The target was a putative bacterial two-component response regulator.

Target sequence: MPAKVLIVDDEANIVISLEFLMQQAGYEVAIARNGEEALEQIENFRPDLILLDVMLPGVNGFDILQRVRQHASLHELPVIMLTAKGREVEVTKGLALGANAYITKPFSTRNLLEEVRRQLDACRQMDADKKHETLTD

Starting nanobody, numbered sequentially along the chain: QVQLVESGGGLVQPGRSLRLSCAASGYTLSFGNMAWYRQAPGKQRELVASILINGQTVYADSVKGRFTISRDNGKNTVYLQMNSLKPEDTAVYYCNVRFRNYWGQGTQVTVSS

Here is the predicted structure of the unmutated complex.
Amino acid sequence: MPAKVLIVDDEANIVISLEFLMQQAGYEVAIARNGEEALEQIENFRPDLILLDVMLPGVNGFDILQRVRQHASLHELPVIMLTAKGREVEVTKGLALGANAYITKPFSTRNLLEEVRRQLDACRQMDADKKHETLTD
Amino acid sequence: QVQLVESGGGLVQPGRSLRLSCAASGYTLSFGNMAWYRQAPGKQRELVASILINGQTVYADSVKGRFTISRDNGKNTVYLQMNSLKPEDTAVYYCNVRFRNYWGQGTQVTVSS
Repeated sequence: MPAKVLIVDDEANIVISLEFLMQQAGYEVAIARNGEEALEQIENFRPDLILLDVMLPGVNGFDILQRVRQHASLHELPVIMLTAKGREVEVTKGLALGANAYITKPFSTRNLLEEVRRQLDACRQMDADKKHETLTD
Repeated sequence: QVQLVESGGGLVQPGRSLRLSCAASGYTLSFGNMAWYRQAPGKQRELVASILINGQTVYADSVKGRFTISRDNGKNTVYLQMNSLKPEDTAVYYCNVRFRNYWGQGTQVTVSS
């Protein structure tokens, strides 16, 4: 089963770009354009990773992150936050709330794909450490 | 089964240094976000420093430039080097595996003349 990526961003051009990049990388993708949609998709889509814009209309991206981290079964879900250049105070706040990484907009395709892969790979490596899942490749 | 053991705390005079260690067992530290938190009496626990899976580090403004978080994957240990200590740094310091609700028992740091 391909990994599931939820994109949370209200800017249509960003969403189109992220969706294509994630689909080209072989991920299943869902979109949320606000906080209520994000919470619904977290429950219904059950993503393996969230790309989360810091600044959403009417809903603070940090509130979504906090809810994920306080969730009984989803608190370990990787969250990569997307932030504007020059927002160091927001990066510090996001790390305090438990973001796994930050990517500054505008982002490079390579950097984004590498970070998504890194976060998903860390989860797989933990499972392998518990038990040798694949011995010979 | 995950255990985190903090060590290296103590009583020191202002301006001195301490190095805290957090040894982990049952968990490979390089696959998670590691953090040091502190809690002073009567205050909420606060983030001091974090080292992310990708190696990025973030510091609270109050410790930036004085404290350094680092990780030794071979020893499965995370460190907090605390330089130029101030009385305001007095707290119990906790090591935490973010998102796993794993906490050590903490190590007391007291900065006092």

All structures and changes in binding described here were computed, not measured in the lab.

## Mutant 1: positions 27, 29 and 53

The binder received arginine in place of Tyr27 and phenylalanine in place of Leu29 in CDR1, plus leucine in place of Ile53 in CDR2. Tyr27 had rested on target Met126 and Ile53 on target Arg118 and Ala122, while Leu29 had no lasting contact.

The mutant outperformed the starting design in silico and became the current lead. Arg27 formed a salt bridge with target Asp129, Leu53 kept the Arg118 contact, and Phe29 stayed unengaged. The nanobody also shifted: its Asn33 gained a hydrogen bond to the target's Asn100 backbone and its Leu52 reached target Tyr102, while its Arg98 lost two hydrogen bonds to the target backbone. The new charge pair may have helped, though no substitution was tested alone.

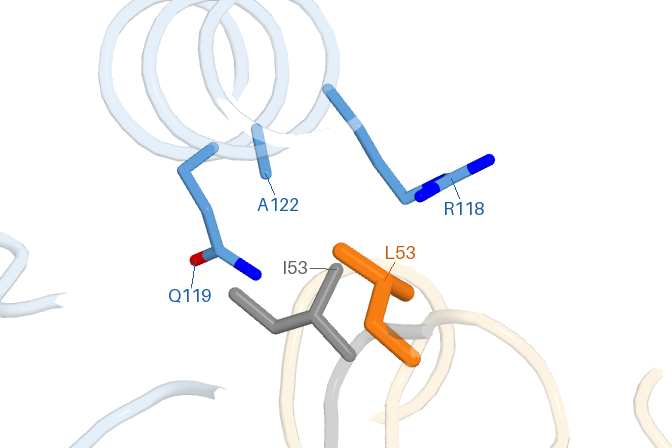
Leucine (orange) in place of Ile53 (gray), with target Arg118, Gln119 and Ala122 (blue). Here and below, any dashes link polar atoms that lie close in one sampled model; the text counts only contacts that most of the models share.

## Mutant 2: positions 27 and 33

Serine in place of Arg27 and histidine in place of Asn33 changed the CDR1 partners of target Asp129 and Asn100. This was a far poorer predicted binder than the current lead, with no reliable placement on the target. Serine cannot form the salt bridge, and histidine may have been too bulky to preserve the backbone hydrogen bond.

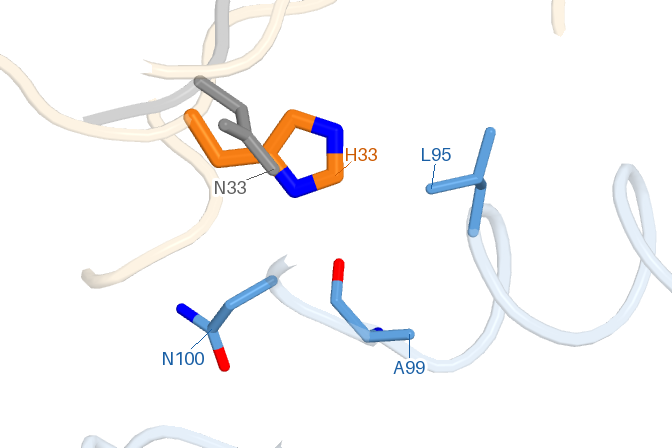
Histidine in place of Asn33, with target Leu95, Ala99 and Asn100.

## Mutant 3: positions 53 and 100

Glutamate went in place of Leu53, which lay against target Arg118, and tryptophan in place of CDR3's Arg100, which lay against target Arg69. The pair underperformed badly in silico, giving no dependable complex. Glutamate might have paired with Arg118, but that site perhaps preferred nonpolar contact along the arginine's stem; the large tryptophan could also have been responsible.

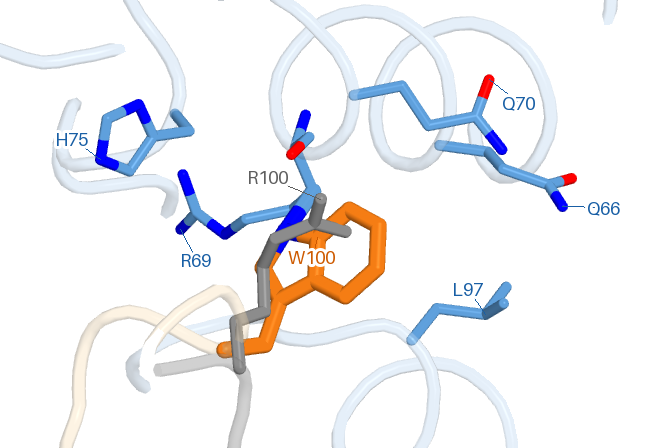
Tryptophan in place of Arg100, with target Arg69, His75 and Leu97.

## Mutant 4: positions 31, 52 and 56

This mutant carried isoleucine in place of Phe31 in CDR1, with glutamate in place of Leu52 and methionine in place of Gln56 in CDR2. On the target, Phe31 had touched Gln125, Leu52 had covered Leu95 and Tyr102, and Gln56 had grazed Tyr102.

It was a much poorer predicted binder, and its position was uncertain. Putting a charge against the hydrophobic Leu95 and Tyr102 patch was a plausible cause.

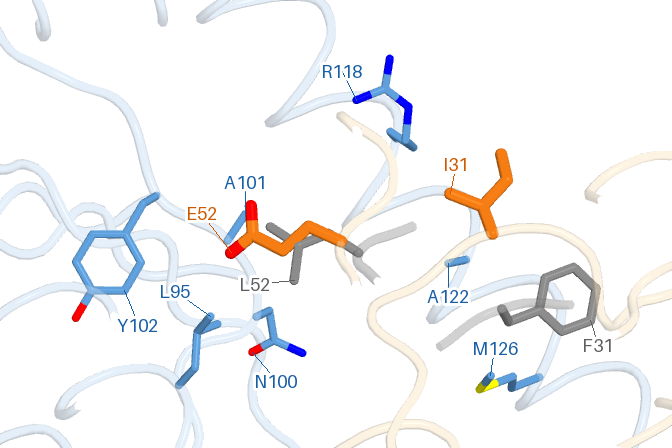
Isoleucine in place of Phe31 and glutamate in place of Leu52, with target Leu95, Tyr102, Ala122 and Met126.

## Mutant 5: positions 28, 54 and 100

Each CDR changed, with isoleucine in place of Thr28, aspartate in place of Asn54 and alanine in place of Arg100. Thr28 had brushed target Met126, Asn54 had hydrogen-bonded to target Glu115 while leaning on Arg118, and Arg100 had met target Arg69.

In silico, the mutant greatly underperformed the current lead and found no convincing fit. Aspartate lacks asparagine's hydrogen-donating amide and may have been repelled by Glu115.

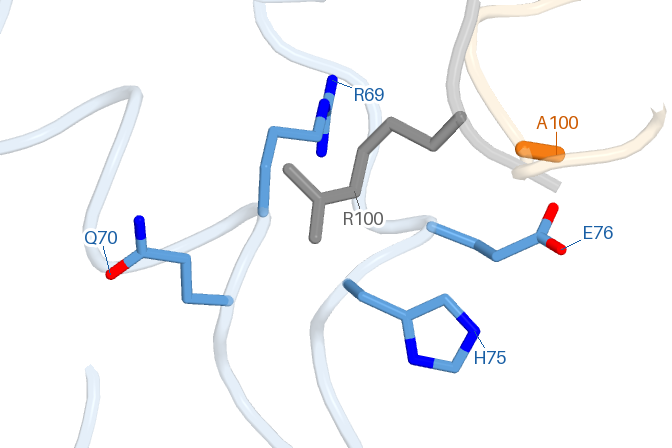
Alanine in place of Arg100, overlaid on the current lead's pose, with target Arg69, His75 and Glu76.

## Mutant 6: positions 31 and 54

Methionine in place of Phe31, the neighbor of target Gln125, accompanied aspartate in place of Asn54, the partner of target Glu115. The result was a far poorer predicted binder whose contacts could not be assigned. Suspicion of Asp54 grew, although it again came with another substitution.

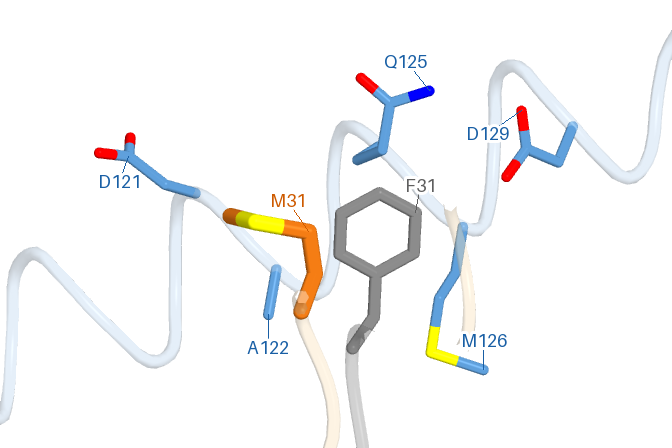
Methionine in place of Phe31, with target Ala122, Gln125 and Met126.

## Mutant 7: positions 54 and 100

Tyrosine in place of Asn54 altered the contact with target Glu115 and Arg118, and valine in place of Arg100 the contact with target Arg69. This mutant underperformed by a wide margin in silico, without a settled orientation. Tyrosine can donate a hydrogen bond, but its ring probably carried the donor too far out to mimic asparagine.

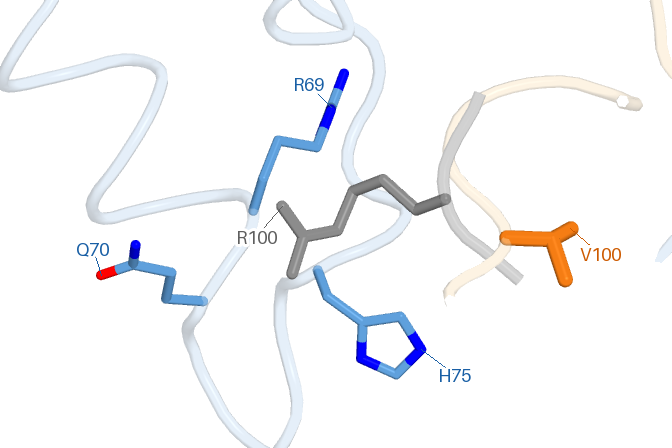
Valine in place of Arg100, overlaid on the current lead's pose, with target Arg69, Gln70 and His75.

## Mutant 8: positions 27 and 28

CDR1 took glutamate in place of Arg27, which paired with target Asp129, and phenylalanine in place of Thr28, which skimmed target Met126. A much poorer predicted binder emerged, with no trustworthy arrangement. The charge reversal likely turned attraction into repulsion, and the added ring may have crowded the loop.

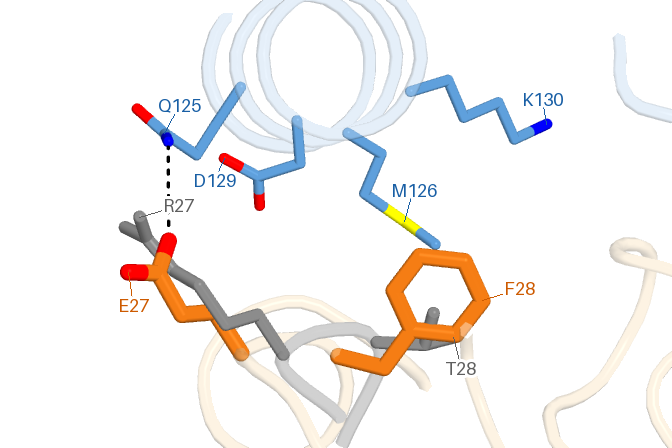
Glutamate in place of Arg27 and phenylalanine in place of Thr28, with target Met126 and Asp129.

## Mutant 9: positions 31 and 99

Arginine went in place of Phe31, which sat on target Gln125, and lysine in place of CDR3's Phe99, which only just reached target Gly98.

This was a better predicted binder and became the current lead. Arg31 lay along target Gln125 and Met126, and Lys99 formed a salt bridge with target Glu76. Long, positive side chains seemed to suit these surroundings, offering both packing and charge, though their contributions could not be separated.

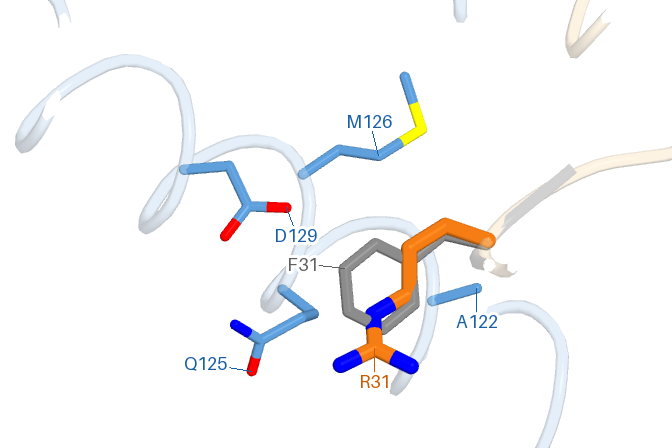
Arginine in place of Phe31, with target Gln125, Met126 and Asp129.

## Mutant 10: positions 31, 52 and 58

The substitutions were leucine in place of Arg31, isoleucine in place of Leu52 and glycine in place of CDR2's Val58. Arg31 had contacted target Gln125 and Met126; the other two had shared target Leu95 and Tyr102, with Val58 also reaching Val91.

The mutant severely underperformed in silico and could not be placed with confidence. Removing valine's side chain and moving leucine's branch point may have spoiled the hydrophobic packing.

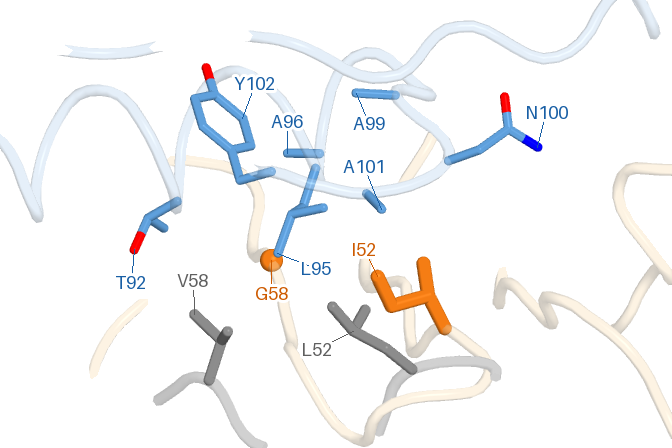
Isoleucine in place of Leu52 and glycine in place of Val58, with target Thr92, Leu95 and Tyr102.

## Mutant 11: positions 98 and 100

CDR3 received glutamine in place of Arg98, which rested on target Met126, and lysine in place of Arg100, which by then had no stable partner.

Predicted binding was essentially unchanged, so the current lead stayed. Gln98 hydrogen-bonded to the target's Gly98 backbone, and Lys100 remained free. Binder Thr28 gained contact with target Asp129, while binder Lys64 lost a salt bridge to target Glu88. Gains and losses perhaps cancelled.

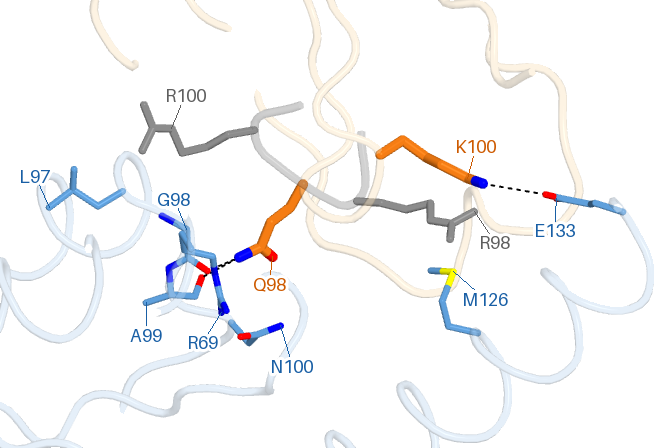
Glutamine in place of Arg98 and lysine in place of Arg100, with target Gly98 and Met126.

## Mutant 12: positions 54 and 100

Arginine in place of Asn54, which engaged target Glu115 and Arg118, came with tyrosine in place of the unengaged Arg100. The combination was a far poorer predicted binder and lacked a well-defined interface. Although arginine could pair with Glu115, its length and the like charge of Arg118 may have interfered.

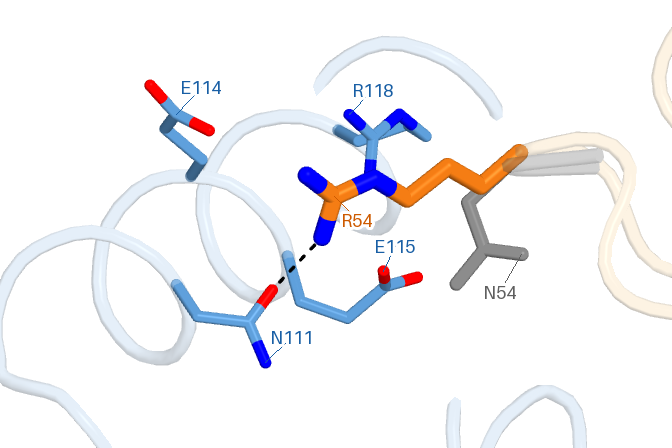
Arginine in place of Asn54, with target Glu114, Glu115 and Arg118.

## Mutant 13: positions 52 and 53

Two rings entered CDR2: phenylalanine in place of Leu52, over target Leu95 and Tyr102, and tyrosine in place of Leu53, beside target Arg118. The mutant underperformed heavily in silico, leaving its docking unresolved. Both sites may have had too little room for aromatics.

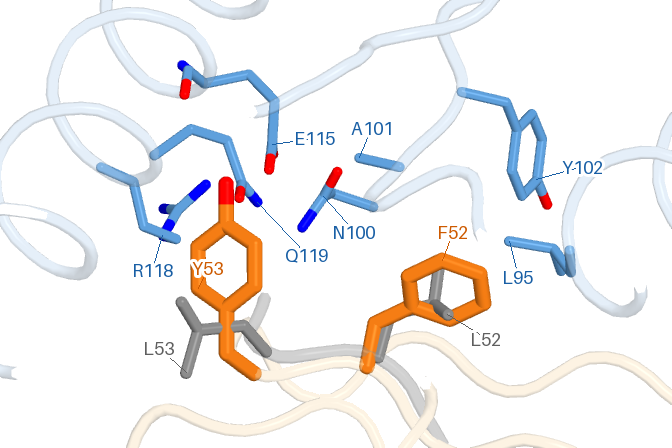
Phenylalanine in place of Leu52 and tyrosine in place of Leu53, overlaid on the current lead's pose, with target Leu95, Tyr102 and Arg118.

## Mutant 14: positions 98 and 100

Glutamine went in place of Arg98, which touched target Met126, and proline in place of Arg100, which had no persistent contact.

This was a far better predicted binder and became the current lead. Pro100 settled against target Met126, Gln98 lightly touched the target loop from Gly98 to Asn100, and binder Lys99 gained a hydrogen bond to the target's Glu76 backbone. Mutant 11 differed only in having lysine at position 100, so proline made the difference in this background. Its ring probably stiffened CDR3 while offering the methionine a compact nonpolar surface.

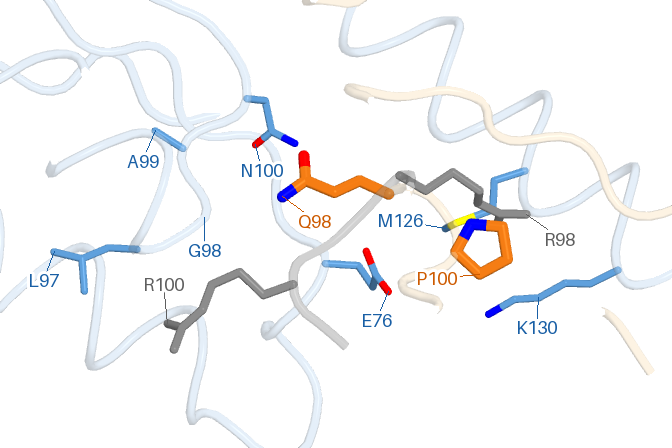
Glutamine in place of Arg98 and proline in place of Arg100, with target Glu76, Gly98 and Met126.

## Mutant 15: positions 53 and 98

Tryptophan in place of Leu53, against target Arg118, was combined with glutamate in place of Gln98, which brushed target Gly98, Ala99 and Asn100. In silico, this sharply underperformed the current lead and yielded no credible complex. The indole may have been too large, or the acid ill-suited to the loop's backbone carbonyls.

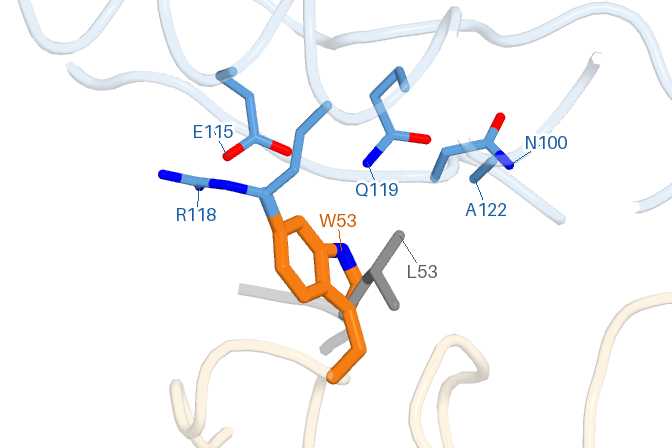
Tryptophan in place of Leu53, with target Glu115, Arg118 and Ala122.

## The resulting design

Mutant 14 was the best overall, a far better predicted binder than the start, with a confidently modelled interface. It carried Arg27, Phe29 and Leu53 from mutant 1, Arg31 and Lys99 from mutant 9, and its own Gln98 and Pro100.

Final sequence: QVQLVESGGGLVQPGRSLRLSCAASGRTFSRGNMAWYRQAPGKQRELVASILLNGQTVYADSVKGRFTISRDNGKNTVYLQMNSLKPEDTAVYYCNVQKPNYWGQGTQVTVSS

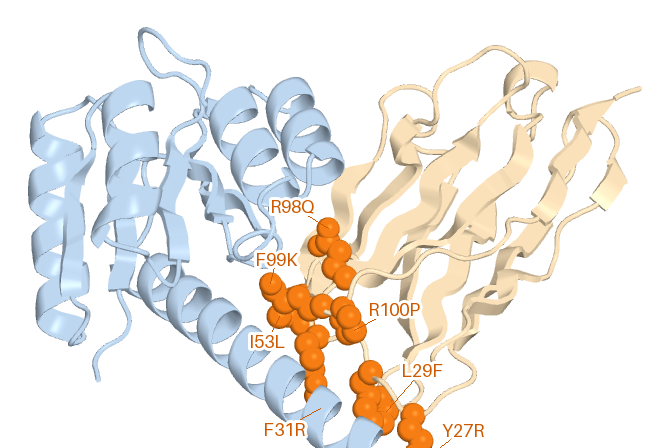
The final complex, with the target pale blue, the binder pale orange and side chains that differ from the start as orange spheres.

## What the target wanted

In CDR2, the predictions favored modest aliphatic side chains: Leu52 and Val58 on target Leu95 and Tyr102, and Leu53 on target Arg118. Short amides supplied hydrogen bonds, from binder Asn54 to target Glu115 and from binder Asn33 to the target's Asn100 backbone.

They also favored positive residues near target Asp129 and Glu76. In the final model, binder Arg31 held the Asp129 salt bridge earlier made by Arg27, and Lys99 bonded to the Glu76 backbone. Binder Thr28 added a hydrogen bond to target Glu133. The best-supported single choice was binder Pro100 against target Met126.

The predictions disfavored acids at binder positions 27, 52, 53, 54 and 98, aromatics at 52 to 54, and loss of Asn33, Asn54 or Val58. Those substitutions always came in combinations, so each warning remained an inference.